Client: The target is a DUF4242 domain-containing protein from Arenimonas sp. SCN 70-307, and its site spans helices and neighboring loops.

Its sequence is: MPQYLIEREIPGAGSMSGEQLRDASRHSNDVLAQLGPEIQWVHSYVAGDKIYCVYNAPSEDLIRSHAEKSGFPANRITPVSAVINPATAK

The starting nanobody is: EVQLVESGGGLVQAGGSLRLSCAASGRIDSDYDIGWFRQAPGKERTFVARISLKDGSAYYADSVKGRFTISRDNAKNTVYLQMNSLKPEDTAIYYCAASRIPIREKFYKYWGQGTQVTVSS

Computed backbone of the complex, before any changes:
């Protein structure tokens, strides 16, 4: 299944409290449940003024549908070509 | 349930100052941000500033940076917007609002009724 990186411009994202992030996560999960099992949230990095989300989905269109329904910004959506880590050097 | 009441609006000459207050009551806790939004006649409502009730971190729209300061009174659940160097383009109805997901305006669940600020030339 294709994987996408979504950049969301959210001023002050890195200062959101754990409870605020939990509430945002619950809201995202509610939207994902409405969209069905073909879109899957993998994880996100919350840093600075952005949230960087990694999703599995059959197309960018479903990523944009999630953004529209949730109200979260989706400023840039980029297909992930590869994931690398220290083991990649083997 | 959260209730928000704005006060402090009025008429002021360009270059002047006003301080707006937003009194919060009800089931509000430190995991809310309180923000100010404004709506000029015939225009969409836009973000002005917001403050974390947890740590006091503040964030501003570019159009008000350096002129407006948002602050809080920990003891009174009250947030202030100090508006200095006011310009005619700052004329608007100012709303305070509260959200636990301070990502965009649509996540602000609780809103005050607004207070008018008019800046004359």
């Amino acid at each position: 299944m294709p994987q996408y990186l979504i950049e969301r411009e959210i001023p002050g994202a890195g200062s959101m409290s754990g409870e605020q992030l939990r509430d945002a996560s619950r809201h995202s999960n509610d939207v994902l449940a409405q969209l069905g099992p073909e879109i899957q949230w993998v994880h996100s990095y919350v840093a600075g003024d952005k949230i960087y989300c990694v999703y599995n989905a059959p197309s960018e269109d479903l990523i944009r549908s999630h953004a529209e329904k949730s109200g979260f910004p989706a400023n840039r959506i980029t297909p992930v070509s590869a994931v690398i880590n220290p083991a990649t050097a083997k | 349930e959260v209730q928000l009441v704005e006060s402090g609006g009025g008429l002021v000459q360009a270059g002047g100052s006003l301080r707006l207050s937003c009194a919060a009551s009800g089931r509000i806790d430190s995991d809310y941000d309180i923000g100010w939004f404004r709506q000029a006649p015939g225009k969409e409502r836009t973000f002005v500033a917001r403050i974390s009730l947890k740590d006091g971190s503040a964030y501003y729209a570019d159009s008000v940076k350096g002129r407006f300061t948002i602050s809080r009174d920990n003891a009174k659940n009250t947030v202030y917007l100090q508006m200095n160097s006011l310009k005619p383009e700052d004329t608007a109805i100012y709303y305070c609002a509260a959200s636990r997901i301070p990502i965009r305006e649509k996540f602000y669940k609780y809103w005050g009724q607004g207070t008018q600020v008019t800046v004359s030339s």

Consultant: All structures and binding outcomes here come from computation, not measurement. Numbering runs sequentially along each chain, without an antibody scheme.

Client: Trial 1 makes mutations Y59Q and R100H. The binder's Tyr59, in CDR2, touches target Gly12 and hydrogen-bonds to Ser15; its Arg100, in CDR3, forms salt bridges with target Glu19 and Asp23. How does binding compare with the start?

Consultant: It is predicted to bind comparably, so the starting design stays. The pose shifts, Gln59 makes no steady contact, and binder Asp33 and Arg50 lose hydrogen bonds. His100 may compensate by touching target Glu19 and Gln20 and hydrogen-bonding to Asp23.

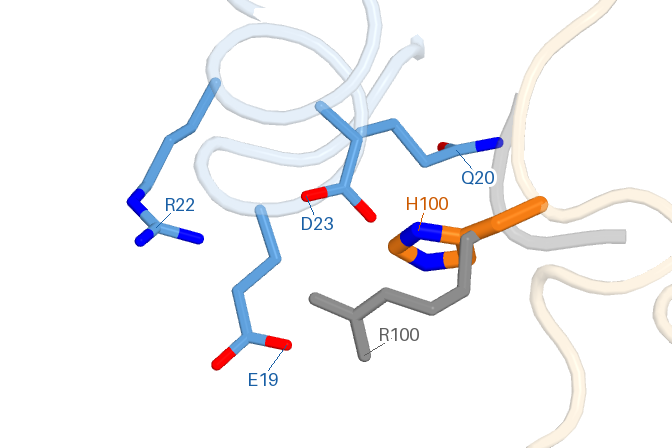
R100H beside target Glu19, Gln20, Arg22 and Asp23, with the old side chain gray, the new one orange and target residues blue. Each close-up shows one of several predicted models, with close polar atoms joined by dashes; the description keeps to bonds found in a majority of the models.

Client: Trial 2 is D31G and I103G. In CDR1, Asp31 contacts target Ser17, Glu19 and Gln20; in CDR3, Ile103 rests against target Ile10, Met16 and Phe72. Should these enter affinity maturation?

Consultant: No; they are predicted to undermine binding severely, leaving no reliable pose. Glycine at 103 probably leaves that hydrophobic patch uncovered.

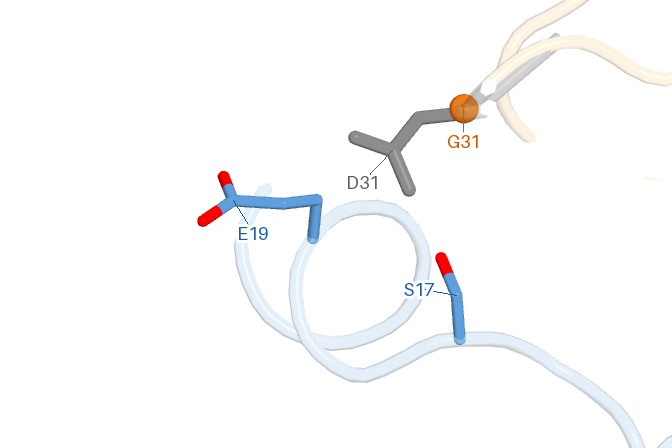
D31G near target Ser17 and Glu19, overlaid on the earlier pose.

Client: Trial 3 combines Y32P, R50A and F107Y. Tyr32 in CDR1 grazes target Gln20, Arg50 in CDR2 hydrogen-bonds to target Pro11's backbone, and Phe107 in CDR3 lies against target His27, Gly71 and Phe72. Tighter or looser?

Consultant: Far looser in prediction, with no clear placement. Proline could distort CDR1, alanine cannot keep the hydrogen bond, and tyrosine's hydroxyl may be costly to bury.

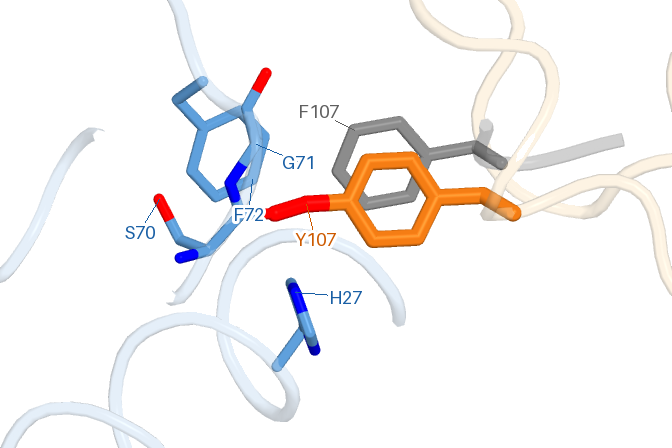
F107Y beside target His27, Ser70, Gly71 and Phe72.

Client: Trial 4, R100K and I103L, alters the binder's salt-bridging arginine and its isoleucine on the hydrophobic patch. Does that improve, impair or maintain binding?

Consultant: It likely impairs binding, and the computed pose is uncertain. Charge and hydrophobicity are preserved, which suggests side-chain shape matters.

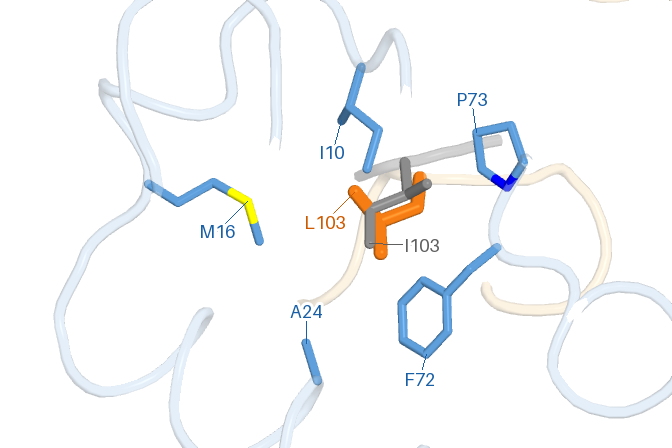
I103L among target Ile10, Met16, Ala24, Phe72 and Pro73.

Client: Trial 5 brings R100E, I101N and F107Y, all in CDR3. Ile101 sits against target Asp23 and Ala24. How does the binder compare?

Consultant: It is expected to bind far worse, without a dependable pose. Glu100 would face two target acids, so repulsion is plausible, while the other mutations add polarity to packing surfaces.

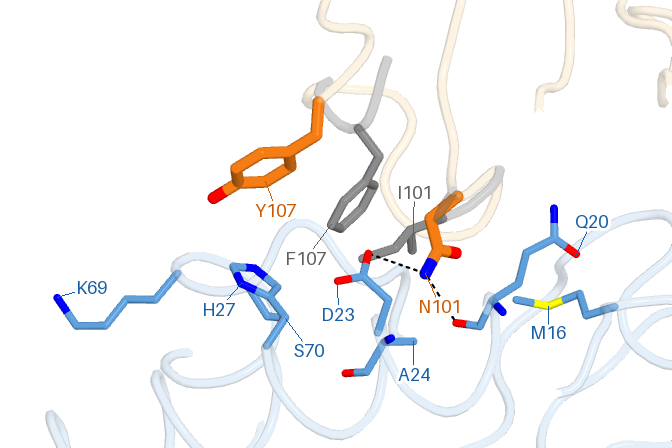
F107Y and I101N with nearby target residues, including Asp23, Ala24 and His27.

Client: Trial 6 pairs R100K, at the salt bridges, with K106S, whose CDR3 lysine touches target Gly71. Should we take them forward?

Consultant: No; predicted binding weakens and the pose is unresolved. Lysine may span the two target acids less well than arginine's broad tip, though shortening residue 106 could also contribute.

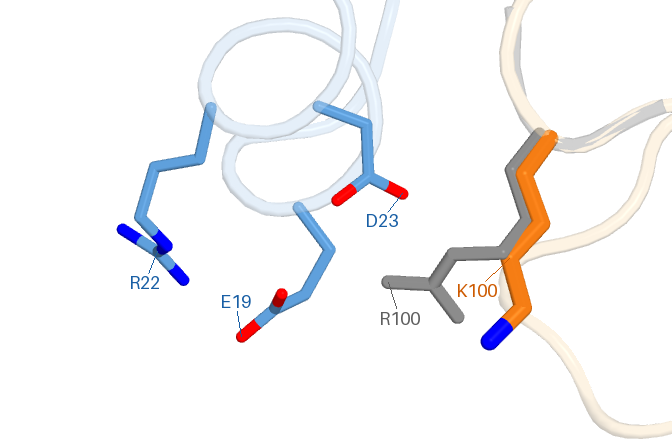
R100K near target Glu19, Arg22 and Asp23.

Client: Trial 7 is D31N and D55S. Asp31 hydrogen-bonds to target Ser17 and sits close to Glu19; the binder's Asp55, in CDR2, has no lasting contact. Tighter or looser?

Consultant: Tighter, by prediction, making this the best design so far. Asn31 loses the bond to target Ser17 but keeps the Glu19 packing and a backbone hydrogen bond with Gln20. Ser55 makes no steady contact either. Relief of repulsion from Glu19 is the likeliest reason, although neither mutation appears alone.

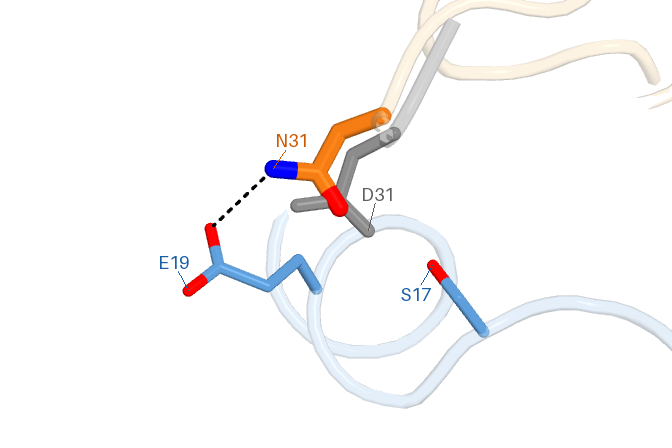
D31N beside target Ser17 and Glu19.

Client: On that design, trial 8 makes R104G, K106T and F107Y. Arg104 touches target Pro73 and hydrogen-bonds to the backbone of Gly71, a residue that binder Lys106 and Phe107 also contact. What is your estimate?

Consultant: It likely impairs binding greatly, and no convincing pose emerges. Changing three CDR3 contacts together may release this target loop.

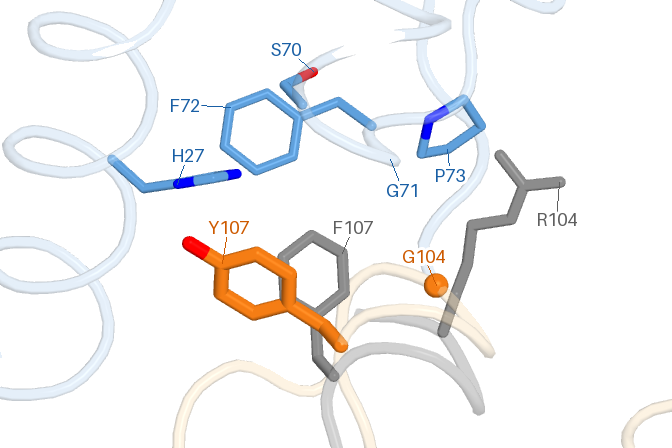
F107Y and R104G near target His27, Gly71, Phe72 and Pro73.

Client: Trial 9 has P102N and F107S. Pro102, in CDR3, leans on target Gln20, and Phe107 on target His27, Gly71 and Phe72. How does it compare with the best design so far?

Consultant: Modelled binding is far worse, with no trustworthy pose. Asparagine may loosen the loop, and serine is probably too small and polar to replace the ring.

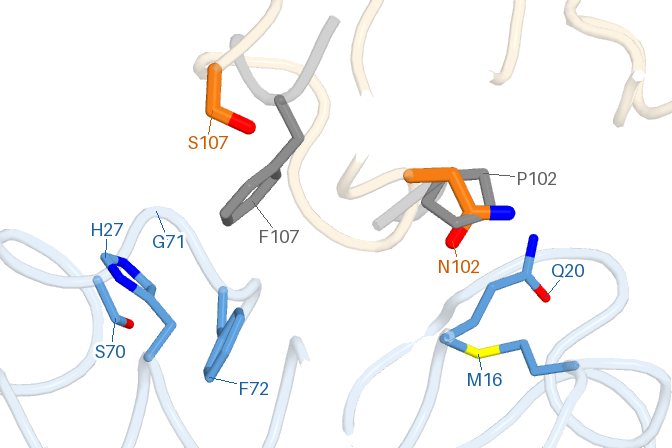
F107S and P102N with target residues including Gln20, His27 and Phe72.

Client: Trial 10 tries Y59H and F107Y, changing the rings that meet target Gly12 and Ser15 and target His27 and Phe72, respectively. Do they belong in affinity maturation?

Consultant: No; predicted binding drops sharply, and placement is uncertain. Since trial 1 tolerates losing Tyr59, suspicion falls on the hydroxyl at 107, without proof.

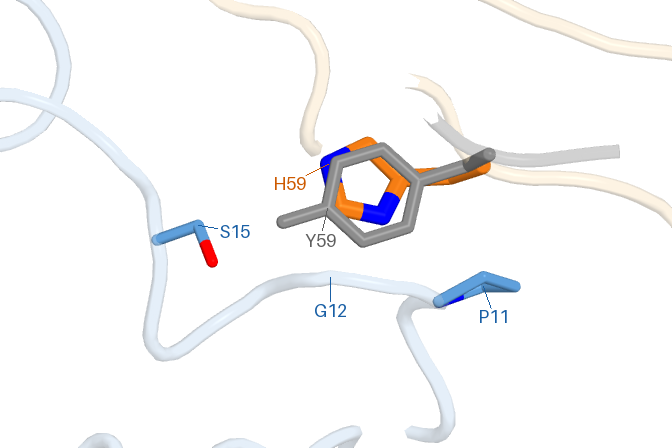
Y59H beside target Pro11, Gly12 and Ser15.

Client: Trial 11 combines R50W, Y59W and R100L. The old residues make polar contacts with target Pro11, Ser15, and the Glu19 and Asp23 pair, respectively. Tighter or looser?

Consultant: Much looser, as computed, with no settled pose. Leucine cannot form salt bridges, and two tryptophans might crowd each other.

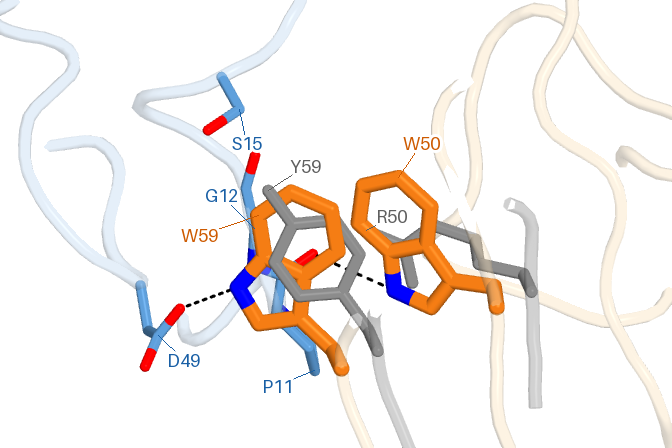
Y59W and R50W near target Pro11, Gly12, Ser15 and Asp49.

Client: Trial 12 makes D33S, R100Y and F107I. Besides the salt bridges and ring packing, this involves CDR1's Asp33, which hydrogen-bonds to target Gln20. What effect do you expect?

Consultant: It likely impairs binding heavily. Lost polar contacts along the target helix could be responsible, but no reliable pose shows this.

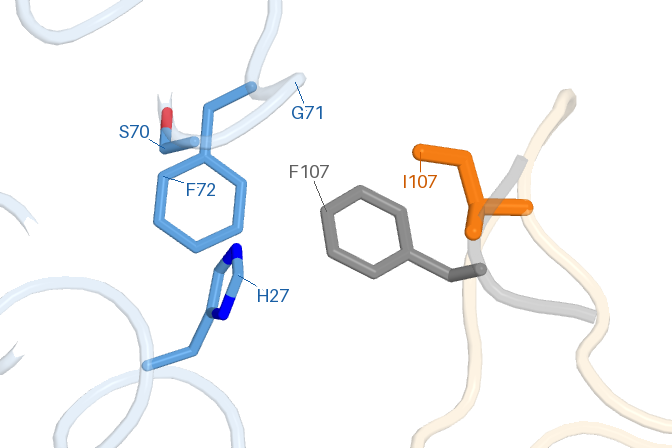
F107I near target His27, Ser70, Gly71 and Phe72, overlaid on the earlier pose.

Client: Trial 13 pairs Y59W with F107L. Tyr59 still meets target Gly12 and Ser15, and Phe107 target His27, Gly71 and Phe72. How does binding compare?

Consultant: It is predicted to bind better and becomes the best design so far. Trp59 trades a hydrogen bond for packing across target Pro11, Gly12 and Ser15, while Leu107 keeps target His27 and Phe72. Elsewhere, Ile101 reaches target His27, Asn31 and Lys106 gain hydrogen bonds to target Ser17 and Glu68's backbone, and binder Arg104 loses its own. The broader ring at 59 plausibly helps, but the credit cannot be divided.

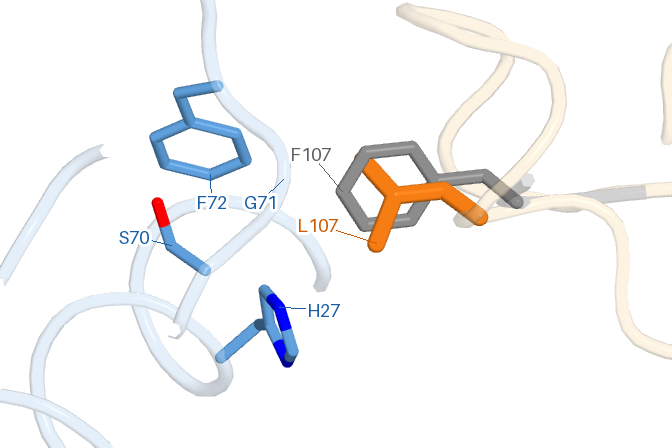
F107L beside target His27, Ser70, Gly71 and Phe72.

Client: From there, trial 14 makes D33N and I103M. Asp33 bonds to target Gln20, and Ile103 now covers target Ile10, Met16, Phe72 and Pro73. Should these advance?

Consultant: No; they are predicted to undermine binding badly. In a different pose, Asn33 hydrogen-bonds to target Gly71's backbone and Met103 lies against target Gln20. Leaving the hydrophobic patch probably accounts for much of the loss.

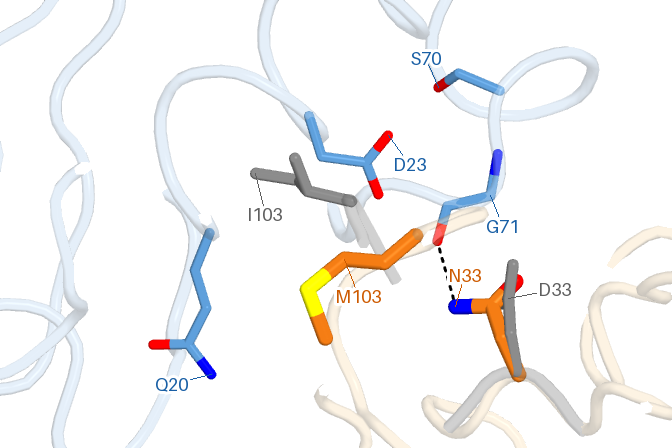
I103M and D33N near target Gln20, Asp23, Ser70 and Gly71, with the old binder overlaid on the new pose.

Client: Trial 15, D33L and P102N, changes two residues that contact target Gln20. Tighter or looser?

Consultant: Far looser in the prediction, which finds no firm pose. Losing both aspartate's hydrogen bond and proline's rigidity may undo the fit around Gln20.

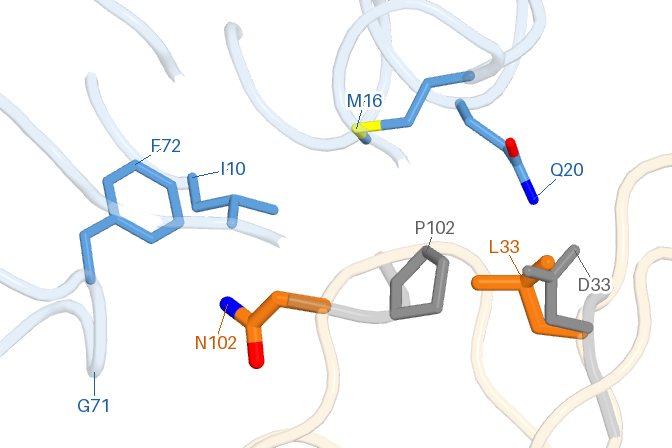
P102N and D33L overlaid on the earlier pose, with target residues including Met16, Gln20 and Phe72.

Client: Trial 16 is D33Q and R100L, replacing the partners of target Gln20, Glu19 and Asp23. Is binding improved, impaired or maintained?

Consultant: Likely impaired, by a wide margin, with the modelled pose in doubt. Leucine offers the acids no partner, and glutamine may be too long at 33.

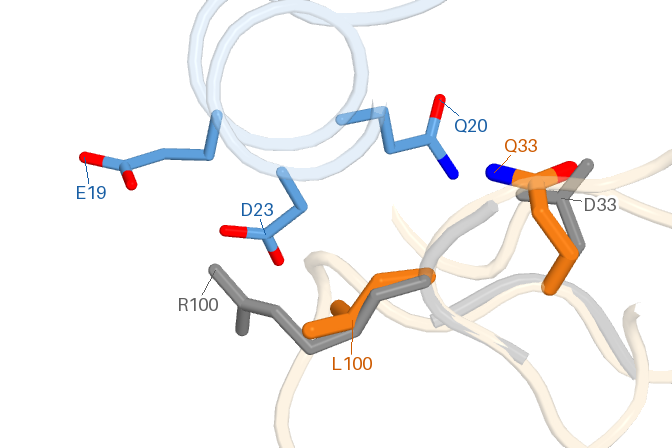
R100L and D33Q near target Glu19, Gln20 and Asp23, overlaid on the earlier pose.

Client: Trial 17 combines R100K at the salt bridges, I103L at the hydrophobic patch, and L107Y, where leucine touches target His27 and Phe72. How does it compare?

Consultant: Predicted binding is far worse, with no clear pose. The first two already do poorly together in trial 4, and tyrosine may add to the penalty.

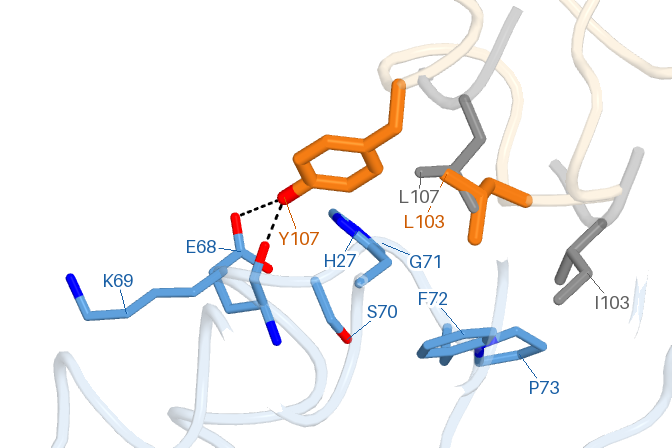
I103L and L107Y with target residues including His27, Phe72 and Pro73.

Client: Trial 18 makes S99T, I103V and L107F in CDR3. Ser99 only brushes target Gln20, Ile103 covers the hydrophobic patch, and Leu107 meets target His27 and Phe72. Should they enter affinity maturation?

Consultant: Yes; they are predicted to boost binding, giving a new best design so far. Thr99 still just brushes target Gln20, Val103 keeps target Ile10 and Phe72, and Phe107 regains target Gly71. Pro102 now reaches target Met16, and Arg104 recovers its bond to target Gly71, while binder Ile101 and Lys106 lose their trial 13 gains. Valine, branched like isoleucine but smaller, may let the loop seat differently, though no single mutation is isolated.

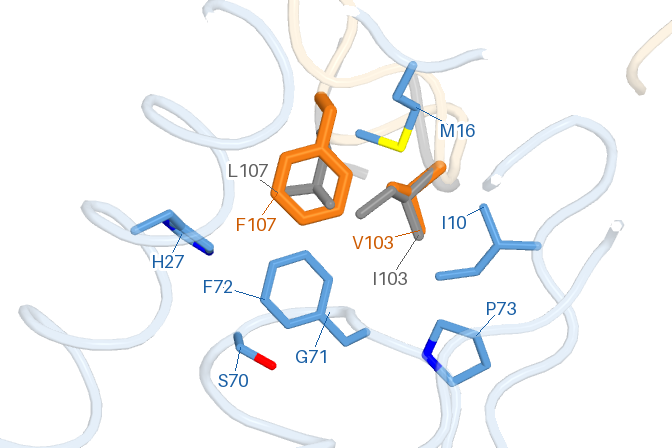
I103V and L107F with target residues including Ile10, Met16, His27 and Phe72.

Client: On that design, trial 19 makes D33Y, W59Q and F107T. Asp33 bonds to target Gln20, Trp59 covers target Pro11, Gly12 and Ser15, and Phe107 meets target His27, Gly71 and Phe72. Tighter or looser?

Consultant: Far looser, as modelled, with no dependable pose. Removing two aromatic surfaces probably costs packing, and tyrosine may be too bulky at 33.

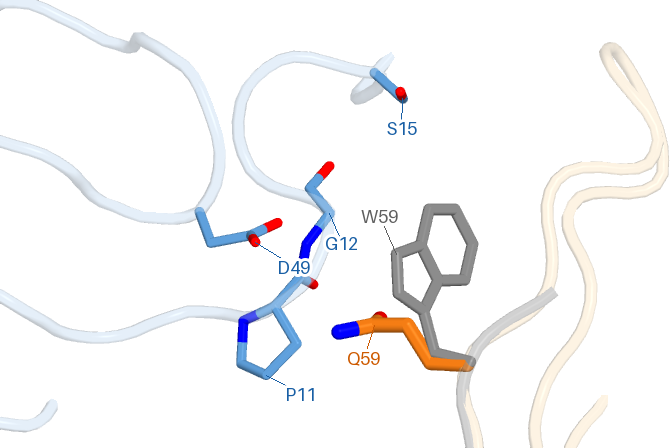
W59Q near target Pro11, Gly12, Ser15 and Asp49, overlaid on the earlier pose.

Client: Which design is best overall?

Consultant: The one from trial 18, predicted to bind far better than the start, with a confidently modelled interface. It carries D31N, D55S, Y59W, S99T and I103V.

Its sequence is: EVQLVESGGGLVQAGGSLRLSCAASGRIDSNYDIGWFRQAPGKERTFVARISLKSGSAWYADSVKGRFTISRDNAKNTVYLQMNSLKPEDTAIYYCAATRIPVREKFYKYWGQGTQVTVSS

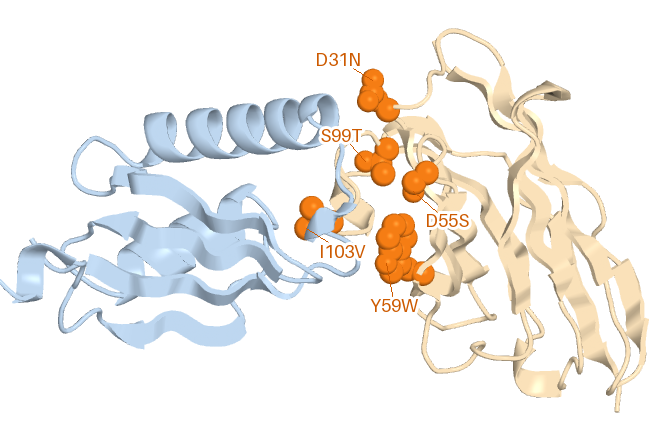
The final complex, with the target pale blue, the binder pale orange and side chains that differ from the start as orange spheres.

Client: What does this target want from a binder?

Consultant: The predictions favor a CDR3 with closely fitting hydrophobic residues: valine or isoleucine at 103 against target Ile10 and Phe72, and phenylalanine or leucine at 107 against target His27 and Phe72, supported by binder Ile101, Pro102, Arg104 and Lys106. They favor arginine at 100 opposite target Glu19 and Asp23, though histidine appears tolerable. Around that core, they favor neutral asparagine at 31 beside target Glu19, aspartate at 33 for target Gln20, and arginine at 50 with tryptophan at 59 by target Pro11.

They disfavor tyrosine or small polar residues at 107; glycine, leucine or methionine at 103; lysine, acidic or hydrophobic residues at 100; and replacing Asp33. Every trial changes several residues, so these preferences are inferred from combinations.